Interviewer: What is the target, and where does the binder sit on it?

Designer: It is a DUF4286 family protein from Bacteroidota. The site is a stretch of beta sheet with a helix and loops beside it. The binder, an 87-residue minibinder, pairs its fourth strand with a target strand and rests its first helix against the sheet. Structures and outcomes here all come from computed predictions, not measurements.

Interviewer: The target sequence is: MYLFNETIKINHAVHREWLAWMKVKQIPEMMDTGFFLEYRISRLLGTDESDGFTYTVQYLCRDFGAYQDFQAQQAAHFERQLHERYADQYVVFRSVMKVVEAGGFN

The starting binder is: MLRSKTTVFRLKSGREISVELKEEGPDKIRLRVEGLGDDATAVFKRENAEPVVKKYVKEYLQMFEGIEPEDVEVEVDPENLGVRIRE

Co-folded model of the target and the binder:
């Protein structure tokens, strides 16, 4: 399995509104593409917060092909969605990771 | 006419990255830094381009290339959409 990771630094003043918008709109639409099995959104701690708060959003792909298909078919749409609403308010860093192991207890 | 410039850099690691500055309407700039399987993007006011581009390029290099901000110099020429990276 593969994780598509976005690390987003969002300006202090809009971070609550952006988080609500992510939960109501972008994340549901990302999941509705069918390329992802699950998501997790987290706040990254221990970073320089002088110019914003940092969050991660991770989307789990079944395989690398699903990630590649998302990139080819949909990624530009979601980038535009973010840009159109939050220009001047963010930077986003994107990467893809191969899941080496995942587990849980009980 | 809205302009765009992409500059390619070879890092000491041997990896190549590209840095694109693109005019986005009359008063905004889009930054894209792209490597193998990772990128960073932002859109910001042209008047802030020099400090913003310098900061985000350094953050990209730290996050994805393991280069500390103090070990790299980033120079920005907003008027010509220019970026220069020196390790």
């Amino acid at each position: 399995m593969y994780l598509f990771n976005e690390t987003i630094k969002i300006n202090h003043a809009v971070h609550r509104e952006w988080l609500a918008w992510m939960k109501v709109k972008q994340i549901p639409e990302m999941m509705d593409t069918g390329f992802f099995l699950e998501y997790r959104i987290s706040r990254l701690l221990g970073t320089d917060e002088s110019d914003g708060f940092t969050y991660t959003v991770q989307y789990l792909c079944r395989d690398f092909g699903a990630y590649q298909d998302f990139q080819a078919q949909q990624a530009a749409h979601f980038e535009r969605q973010l840009h159109e609403r939050y220009a001047d308010q963010y930077v986003v860093f994107r990467s893809v990771m191969k899941v080496v192991e995942a587990g849980g207890f009980n | 006419m809205l302009r765009s410039k992409t500059t390619v850099f070879r890092l000491k690691s041997g990896r190549e990255i590209s840095v694109e500055l693109k005019e986005e309407g009359p008063d905004k700039i889009r930054l894209r830094v792209e490597g193998l399987g990772d990128d960073a993007t932002a859109v910001f006011k042209r008047e802030n381009a020099e400090p913003v581009v310098k900061k985000y390029v350094k953050e990209y290099l730290q996050m994805f290339e393991g280069i500390e901000p103090e070990d790299v110099e980033v120079e920005v020429d907003p008027e010509n959409l220019g970026v220069r990276i020196r390790e």

Is the Ala42Phe mutant a weaker or stronger partner for the target?

Designer: Much weaker, by prediction. Binder Ala42 sits on the pairing strand against target Val91. With phenylalanine there, the binder has no reliable placement, probably because a ring cannot fit in a space suited to a methyl group.

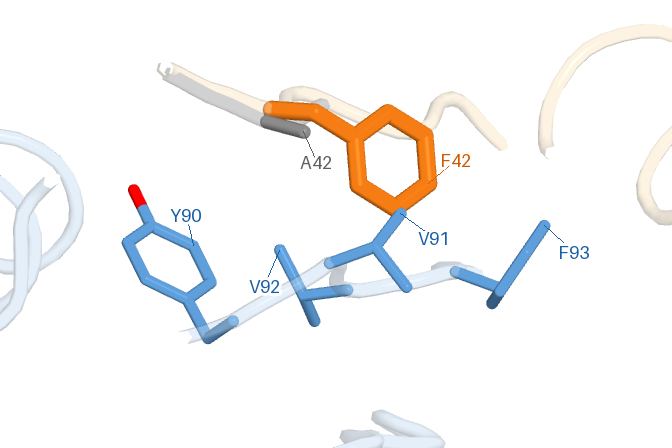
Ala42Phe is overlaid on the earlier pose near target Val91 and Phe93, with the old side chain gray, the new one orange and target residues blue. Here and below, any dashes link polar atoms that lie close in one sampled model; the description keeps to bonds found in a majority of the models.

Interviewer: Does Arg32Ile strengthen binding?

Designer: No, predicted binding gets far weaker. Arg32, on the binder's third strand, forms a salt bridge with target Glu79, though it also lies near the positive target Arg94. The mutant's position is uncertain, but losing the bridge may cost more than relieving the repulsion gains.

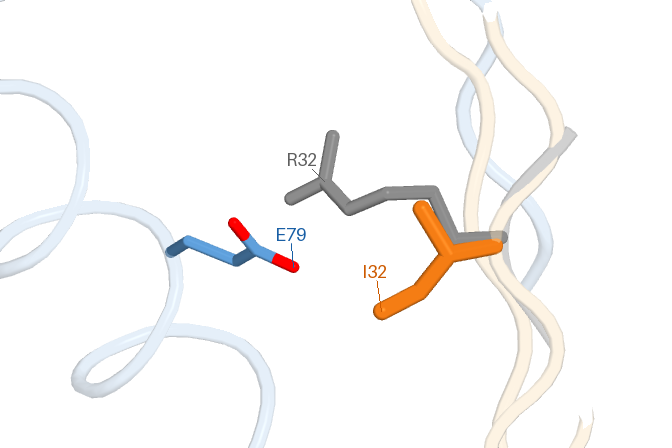
Arg32Ile is overlaid on the earlier pose beside target Glu79.

Interviewer: How would Arg32Lys + Lys55Arg change the interaction?

Designer: It would be expected to weaken it greatly. Lys55, on the binder's helix, pairs with target Asp51 near target Lys9. Both edits keep the positive charge, yet no dependable complex emerges. Side-chain reach or shape may matter, though neither edit can be blamed alone.

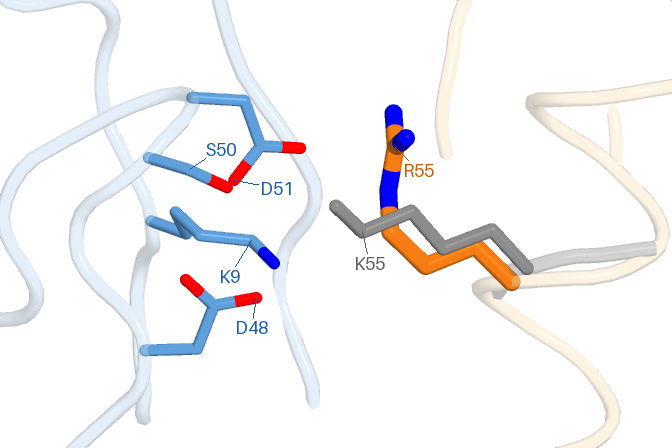
Lys55Arg is overlaid on the earlier pose near target Lys9 and Asp51.

Interviewer: Assume Lys55Asn is introduced. Is binding predicted to drop?

Designer: Yes, it is predicted to drop sharply, and the docking becomes uncertain. Asparagine is short and neutral, so it presumably cannot replace the salt bridge to target Asp51.

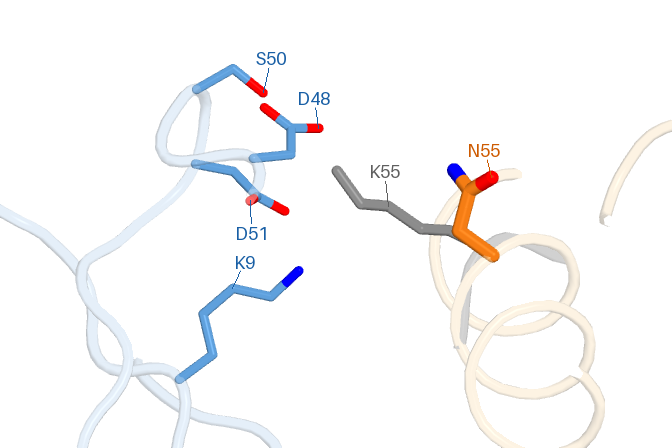
Lys55Asn is overlaid on the earlier pose near target Lys9 and Asp51.

Interviewer: Would swapping the running best for Glu59Val improve our binder?

Designer: No, it is a large predicted setback. From the binder's helix, Glu59 bridges to target Lys9 and lies against target Phe93. Valine has neither the charge nor the length, which may be why the mutant finds no clear seat.

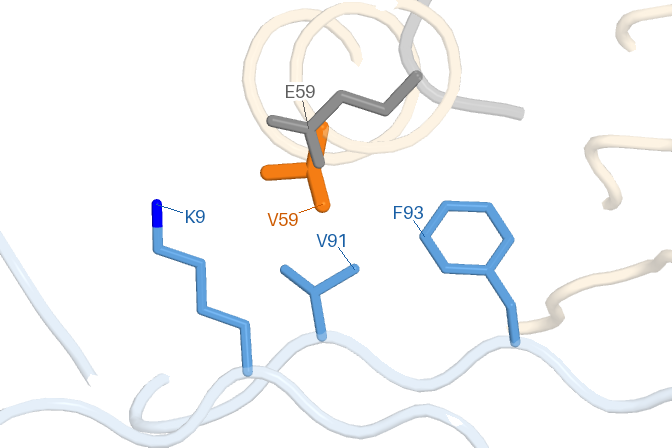
Glu59Val is shown with target Lys9, Val91 and Phe93.

Interviewer: Is Phe44Tyr + Met63Leu a weaker or stronger partner?

Designer: Far weaker, as modelled, with no trustworthy arrangement. Binder Phe44, on the pairing strand, only grazes target Asp88, while Met63 on the helix leans on target Phe93. Branched leucine may fit that ring less well than flexible methionine, but the new tyrosine hydroxyl could also be responsible.

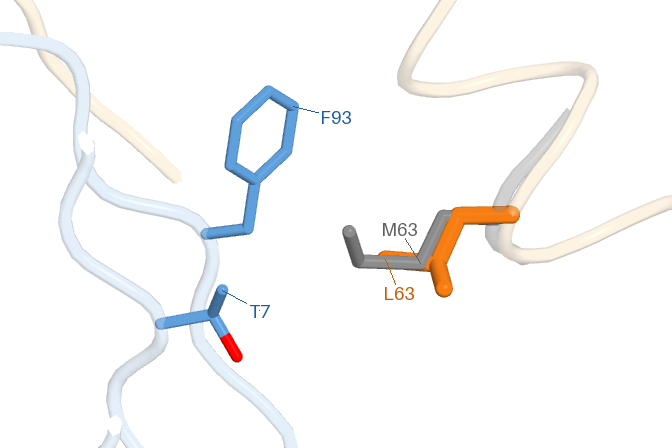
Met63Leu is overlaid on the earlier pose near target Thr7 and Phe93.

Interviewer: Does Phe44Lys + Lys45Arg + Phe64Leu strengthen binding?

Designer: No, computed binding gets much weaker. Binder Lys45 touches target Asp88 and makes a backbone hydrogen bond with it, and Phe64 on the binder's helix covers target Phe93 and Ser95. Removing two aromatic rings could loosen the packing, but the mutant cannot be placed well enough to tell.

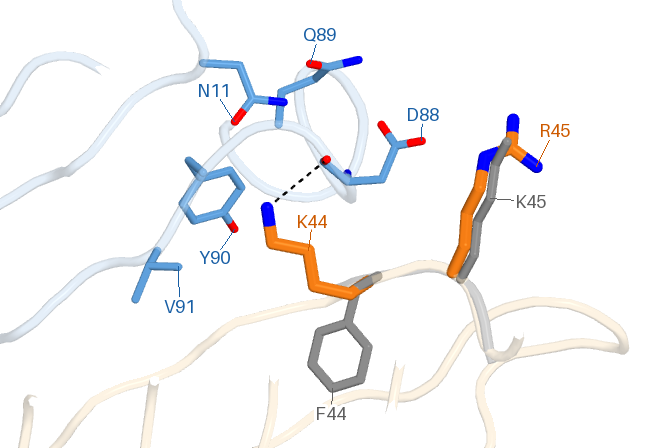
Phe44Lys + Lys45Arg is shown with target Asn11 and Asp88 through Val91.

Interviewer: How would Ala40Tyr + Glu59Ile change the interaction?

Designer: It would weaken it severely, according to the prediction. Both binder positions contact target Phe93 beforehand, and afterwards the binding mode is unresolved. Tyrosine may crowd that ring from the pairing strand, and isoleucine cannot keep the salt bridge to target Lys9. The starting design is still the running best.

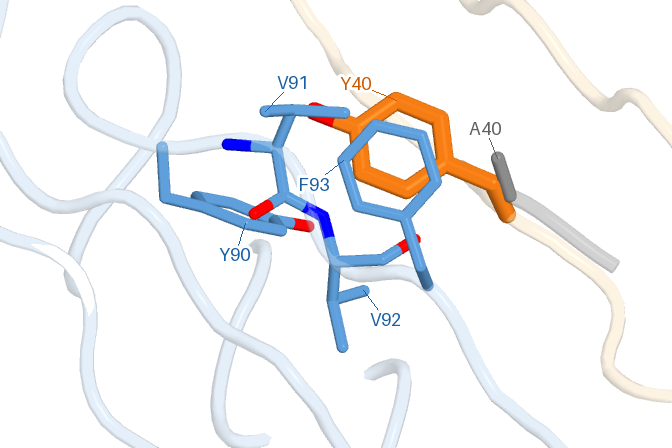
Ala40Tyr is overlaid on the earlier pose beside target Tyr90 through Phe93.

Interviewer: Assume Asp38Glu + Asp39Ser is introduced. Is binding predicted to drop?

Designer: No, it is predicted to rise greatly, and both edits enter the running best. On the pairing strand, Glu38 still rests on target Ser95. Ser39 keeps the backbone hydrogen bond to target Arg94 but gives up aspartate's packing and salt bridge there. Binder Val43 shifts from target His83 to Asp88, binder Arg30 loses its bridge to target Glu79, and binder Thr41 loses its hydrogen bond to target Arg94. These are mostly losses, so the contacts don't explain the gain.

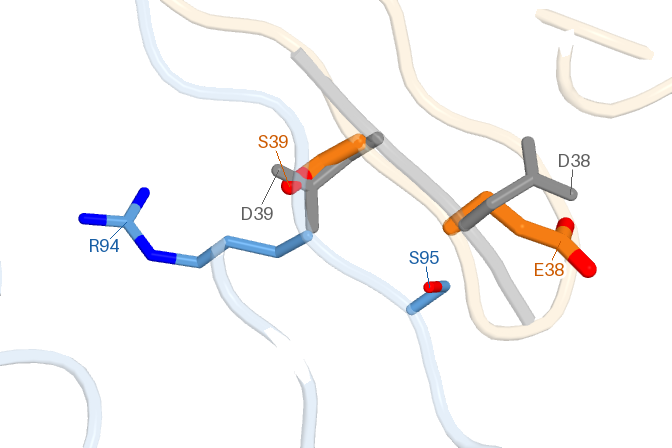
Asp38Glu + Asp39Ser is shown with target Arg94 and Ser95.

Interviewer: Would moving to Lys28Arg + Glu38Asp + Val43Leu be an improvement?

Designer: No, a major setback is predicted. On the binder's third strand, Arg28 keeps lysine's salt bridge to target Asp88, but its packing moves to target Ala87. Binder Leu43 reaches target His83, and several hydrogen bonds appear, while the shorter Asp38 only skims target Arg94 and Ser95. That looser contact may contribute, but it isn't isolated.

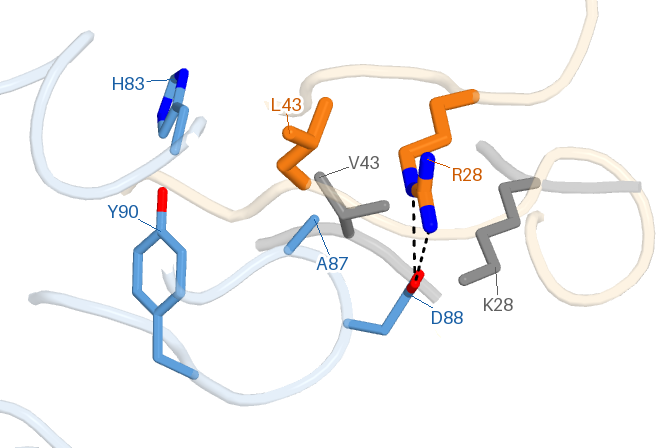
Lys28Arg + Val43Leu is shown with target His83, Ala87 and Asp88.

Interviewer: Is Lys55Arg + Glu73Asp a weaker or stronger partner?

Designer: Apparently neither, in the prediction, so the running best stays. Binder Arg55 keeps the bridge to target Asp51 and remains near target Lys9. Position 73, on the binder's fifth strand, has no lasting target contact either way. This hints that Arg32Lys was the trouble in the earlier pair, although the background differs.

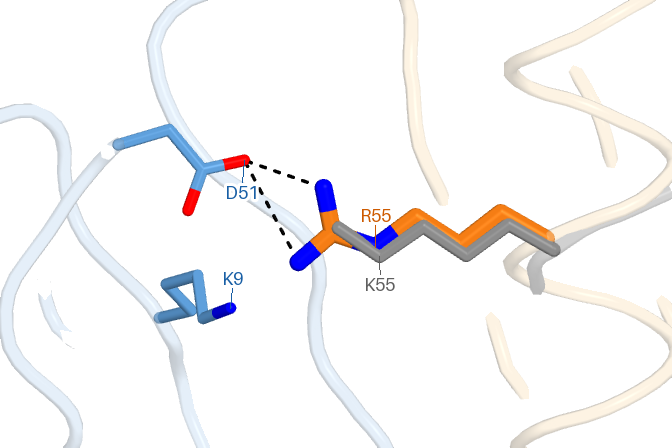
Lys55Arg is shown with target Lys9 and Asp51.

Interviewer: Does Lys28Tyr + Val43Ser strengthen binding?

Designer: No, modelled binding gets far weaker. Binder Tyr28 lies against target Ala87 and Asp88 but cannot form lysine's salt bridge. Binder Ser43 trades valine's packing for hydrogen bonds to target His83 and Asp88. Those bonds compete with water, and may not repay the lost charge pair and nonpolar contact.

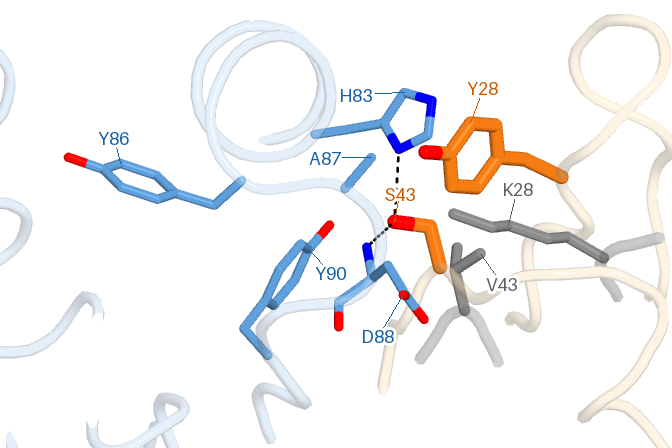
Lys28Tyr + Val43Ser is shown with target His83, Ala87 and Asp88.

Interviewer: How would Glu24Arg + Glu38Leu + Glu59Leu change the interaction?

Designer: A large weakening is expected. Position 24, on the binder's second strand, loses its faint contact with target His83. The leucines still meet target Ser95 and Phe93, respectively, but binder Lys28 loses its bridge to target Asp88 and binder Val43 shifts toward target His83. Removing three negative charges may unsettle the fit.

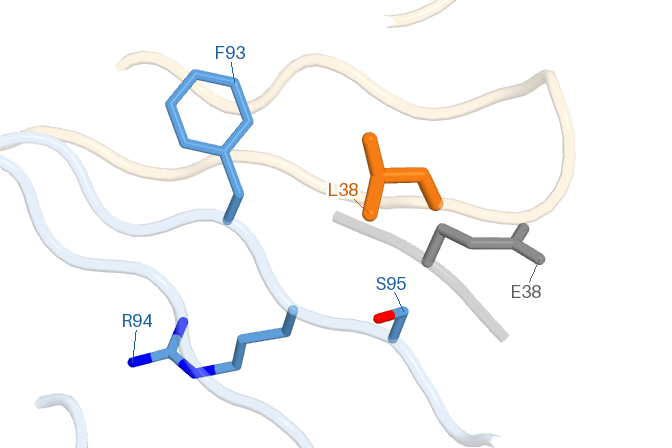
Glu38Leu is shown with target Phe93, Arg94 and Ser95.

Interviewer: Suppose we introduce Glu24Asn + Glu38Tyr + Phe64Tyr. Is binding predicted to drop?

Designer: Yes, a steep drop is predicted, with no convincing placement. Binder Glu38 and Phe64 both touch target Ser95, so two tyrosines might crowd that spot. The edit near target His83 could matter too.

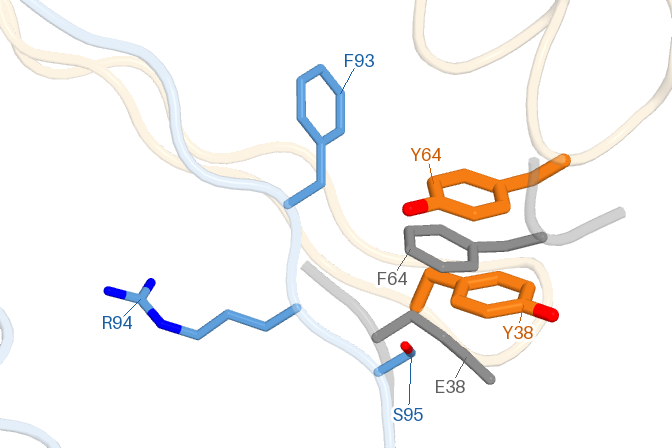
Glu38Tyr + Phe64Tyr is shown with target Phe93, Arg94 and Ser95.

Interviewer: Would swapping the running best for Glu65Tyr improve it?

Designer: Yes, it is a predicted improvement, and Tyr65 is carried forward. This position on the binder's helix makes no consistent target contact before or after, so contacts offer no explanation. An indirect effect on neighbouring Met63 and Phe64 is possible.

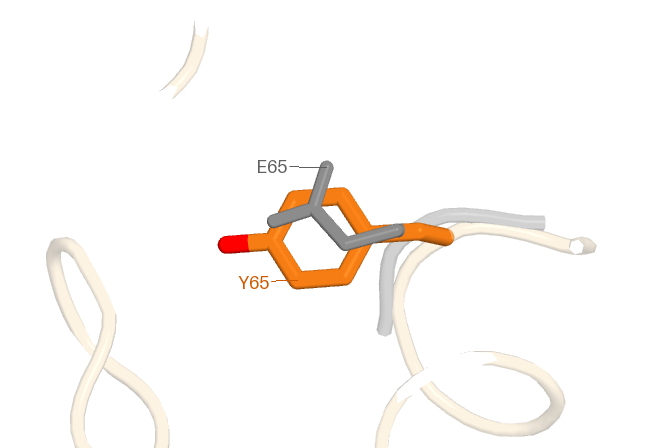
Glu65Tyr is shown with no target residue close enough to draw.

Interviewer: Is Glu38Asp + Lys55Phe a weaker or stronger partner?

Designer: Much weaker, the prediction suggests, and its position on the target is unclear. Phenylalanine cannot form the salt bridge with target Asp51, and aspartate has less reach toward target Ser95. Either could contribute.

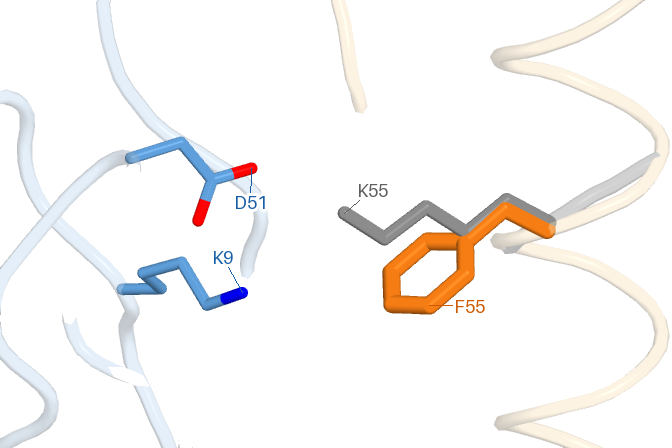
Lys55Phe is overlaid on the earlier pose near target Lys9 and Asp51.

Interviewer: Does Phe44Met + Glu73Asp strengthen binding?

Designer: No, predicted binding stays about the same, and neither edit is kept. Binder Met44 brushes target Asp88 as phenylalanine does, and Asp73 stays out of the interface. Some contacts appear elsewhere, including binder Glu59's bridge to target Lys9, without evident benefit.

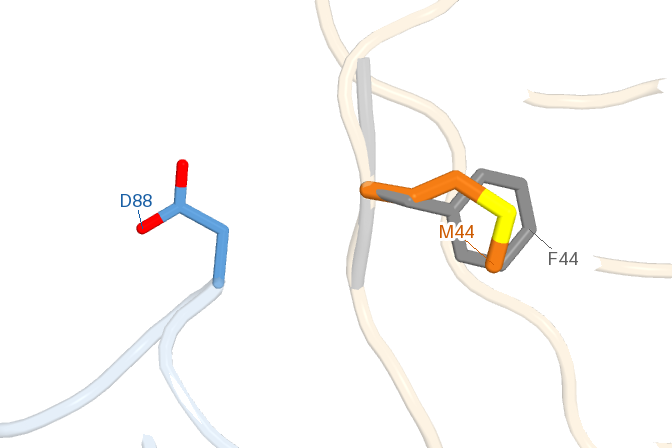
Phe44Met is shown beside target Asp88.

Interviewer: How would Arg32Ile + Ser39Ala + Thr41Ala change the interaction?

Designer: It would weaken it greatly, as computed. The binder's new alanines keep the backbone hydrogen bonds to target Arg94 and Val92, which need no particular side chain. Ile32 loses the bridge to target Glu79. That is a plausible cause, given how Arg32Ile fares alone, though the alanines may add to it.

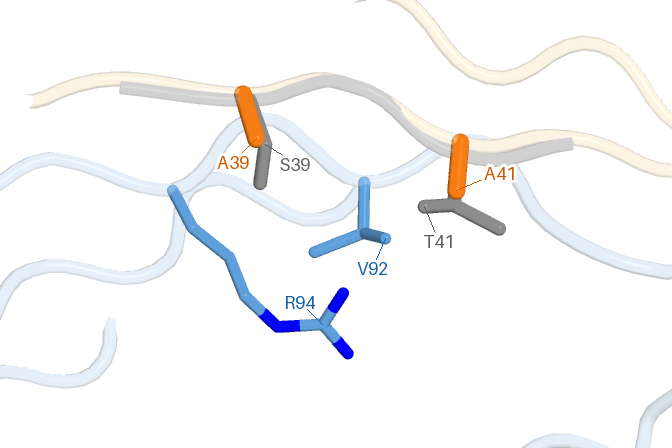
Ser39Ala + Thr41Ala is shown with target Val92 and Arg94.

Interviewer: Assume Arg15Asp + Thr41Ile + Val52Lys is introduced. Is binding predicted to drop?

Designer: No, it is predicted to rise, and all three join the running best. Binder Ile41 keeps the backbone bond to target Val92 and adds packing against target Glu79, plausibly through its larger nonpolar surface. Lys52, on the binder's helix, just reaches the oppositely charged target Asp51, while position 15 on the second strand still has no stable target contact. Binder Glu24 also settles against target His83, and binder Arg32 is no longer close to target Arg94. No single edit can take the credit.

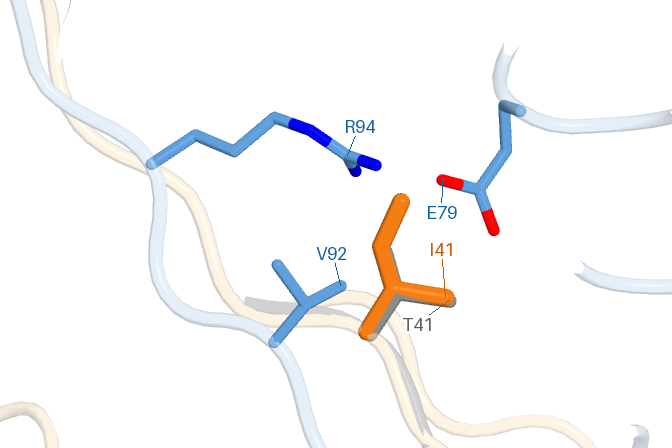
Thr41Ile is shown with target Glu79, Val92 and Arg94.

Interviewer: Which design is best overall?

Designer: The one carrying Arg15Asp + Asp38Glu + Asp39Ser + Thr41Ile + Val52Lys + Glu65Tyr. It is predicted to bind far better than the start, with a confidently modelled interface.

Its sequence is: MLRSKTTVFRLKSGDEISVELKEEGPDKIRLRVEGLGESAIAVFKRENAEPKVKKYVKEYLQMFYGIEPEDVEVEVDPENLGVRIRE

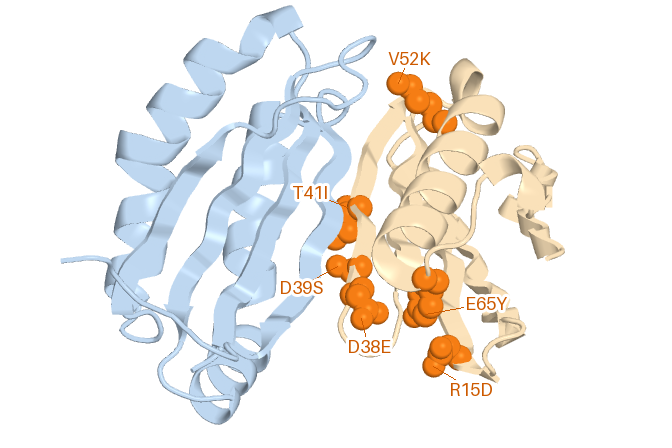
The final complex is shown with the target pale blue, the binder pale orange and side chains that differ from the start as orange spheres.

Interviewer: So what does this target want from a binder?

Designer: The predictions favor a paired strand, with binder positions 39 and 41 bonded through the backbone to target Arg94 and Val92. Glu38 with Ser39 does well there, as does Ile41 alongside its companion edits. Target Val91 and Phe93 form a nonpolar patch, covered by the binder's small Ala40 and Ala42 and by the larger Tyr56, Met63 and Phe64 from its helix.

Around that patch, they favor complementary polar groups: binder Lys28 with target Asp88, lysine or arginine at binder position 55 with target Asp51, binder Glu59 with target Lys9, and binder Glu24 with target His83. Binder Arg32 is worth keeping, although its bridge to target Glu79 is not among the final design's main contacts, and binder Tyr65 helps without a steady contact.

They disfavor a bulky ring at binder position 42, and the neutral replacements tried at 32, 55 and 59. Bulk at 40, a return to aspartate at 38, and replacing Val43 or Phe64 also look risky, though that evidence comes only from combined edits. Extra hydrogen bonds alone are no sign of better predicted binding.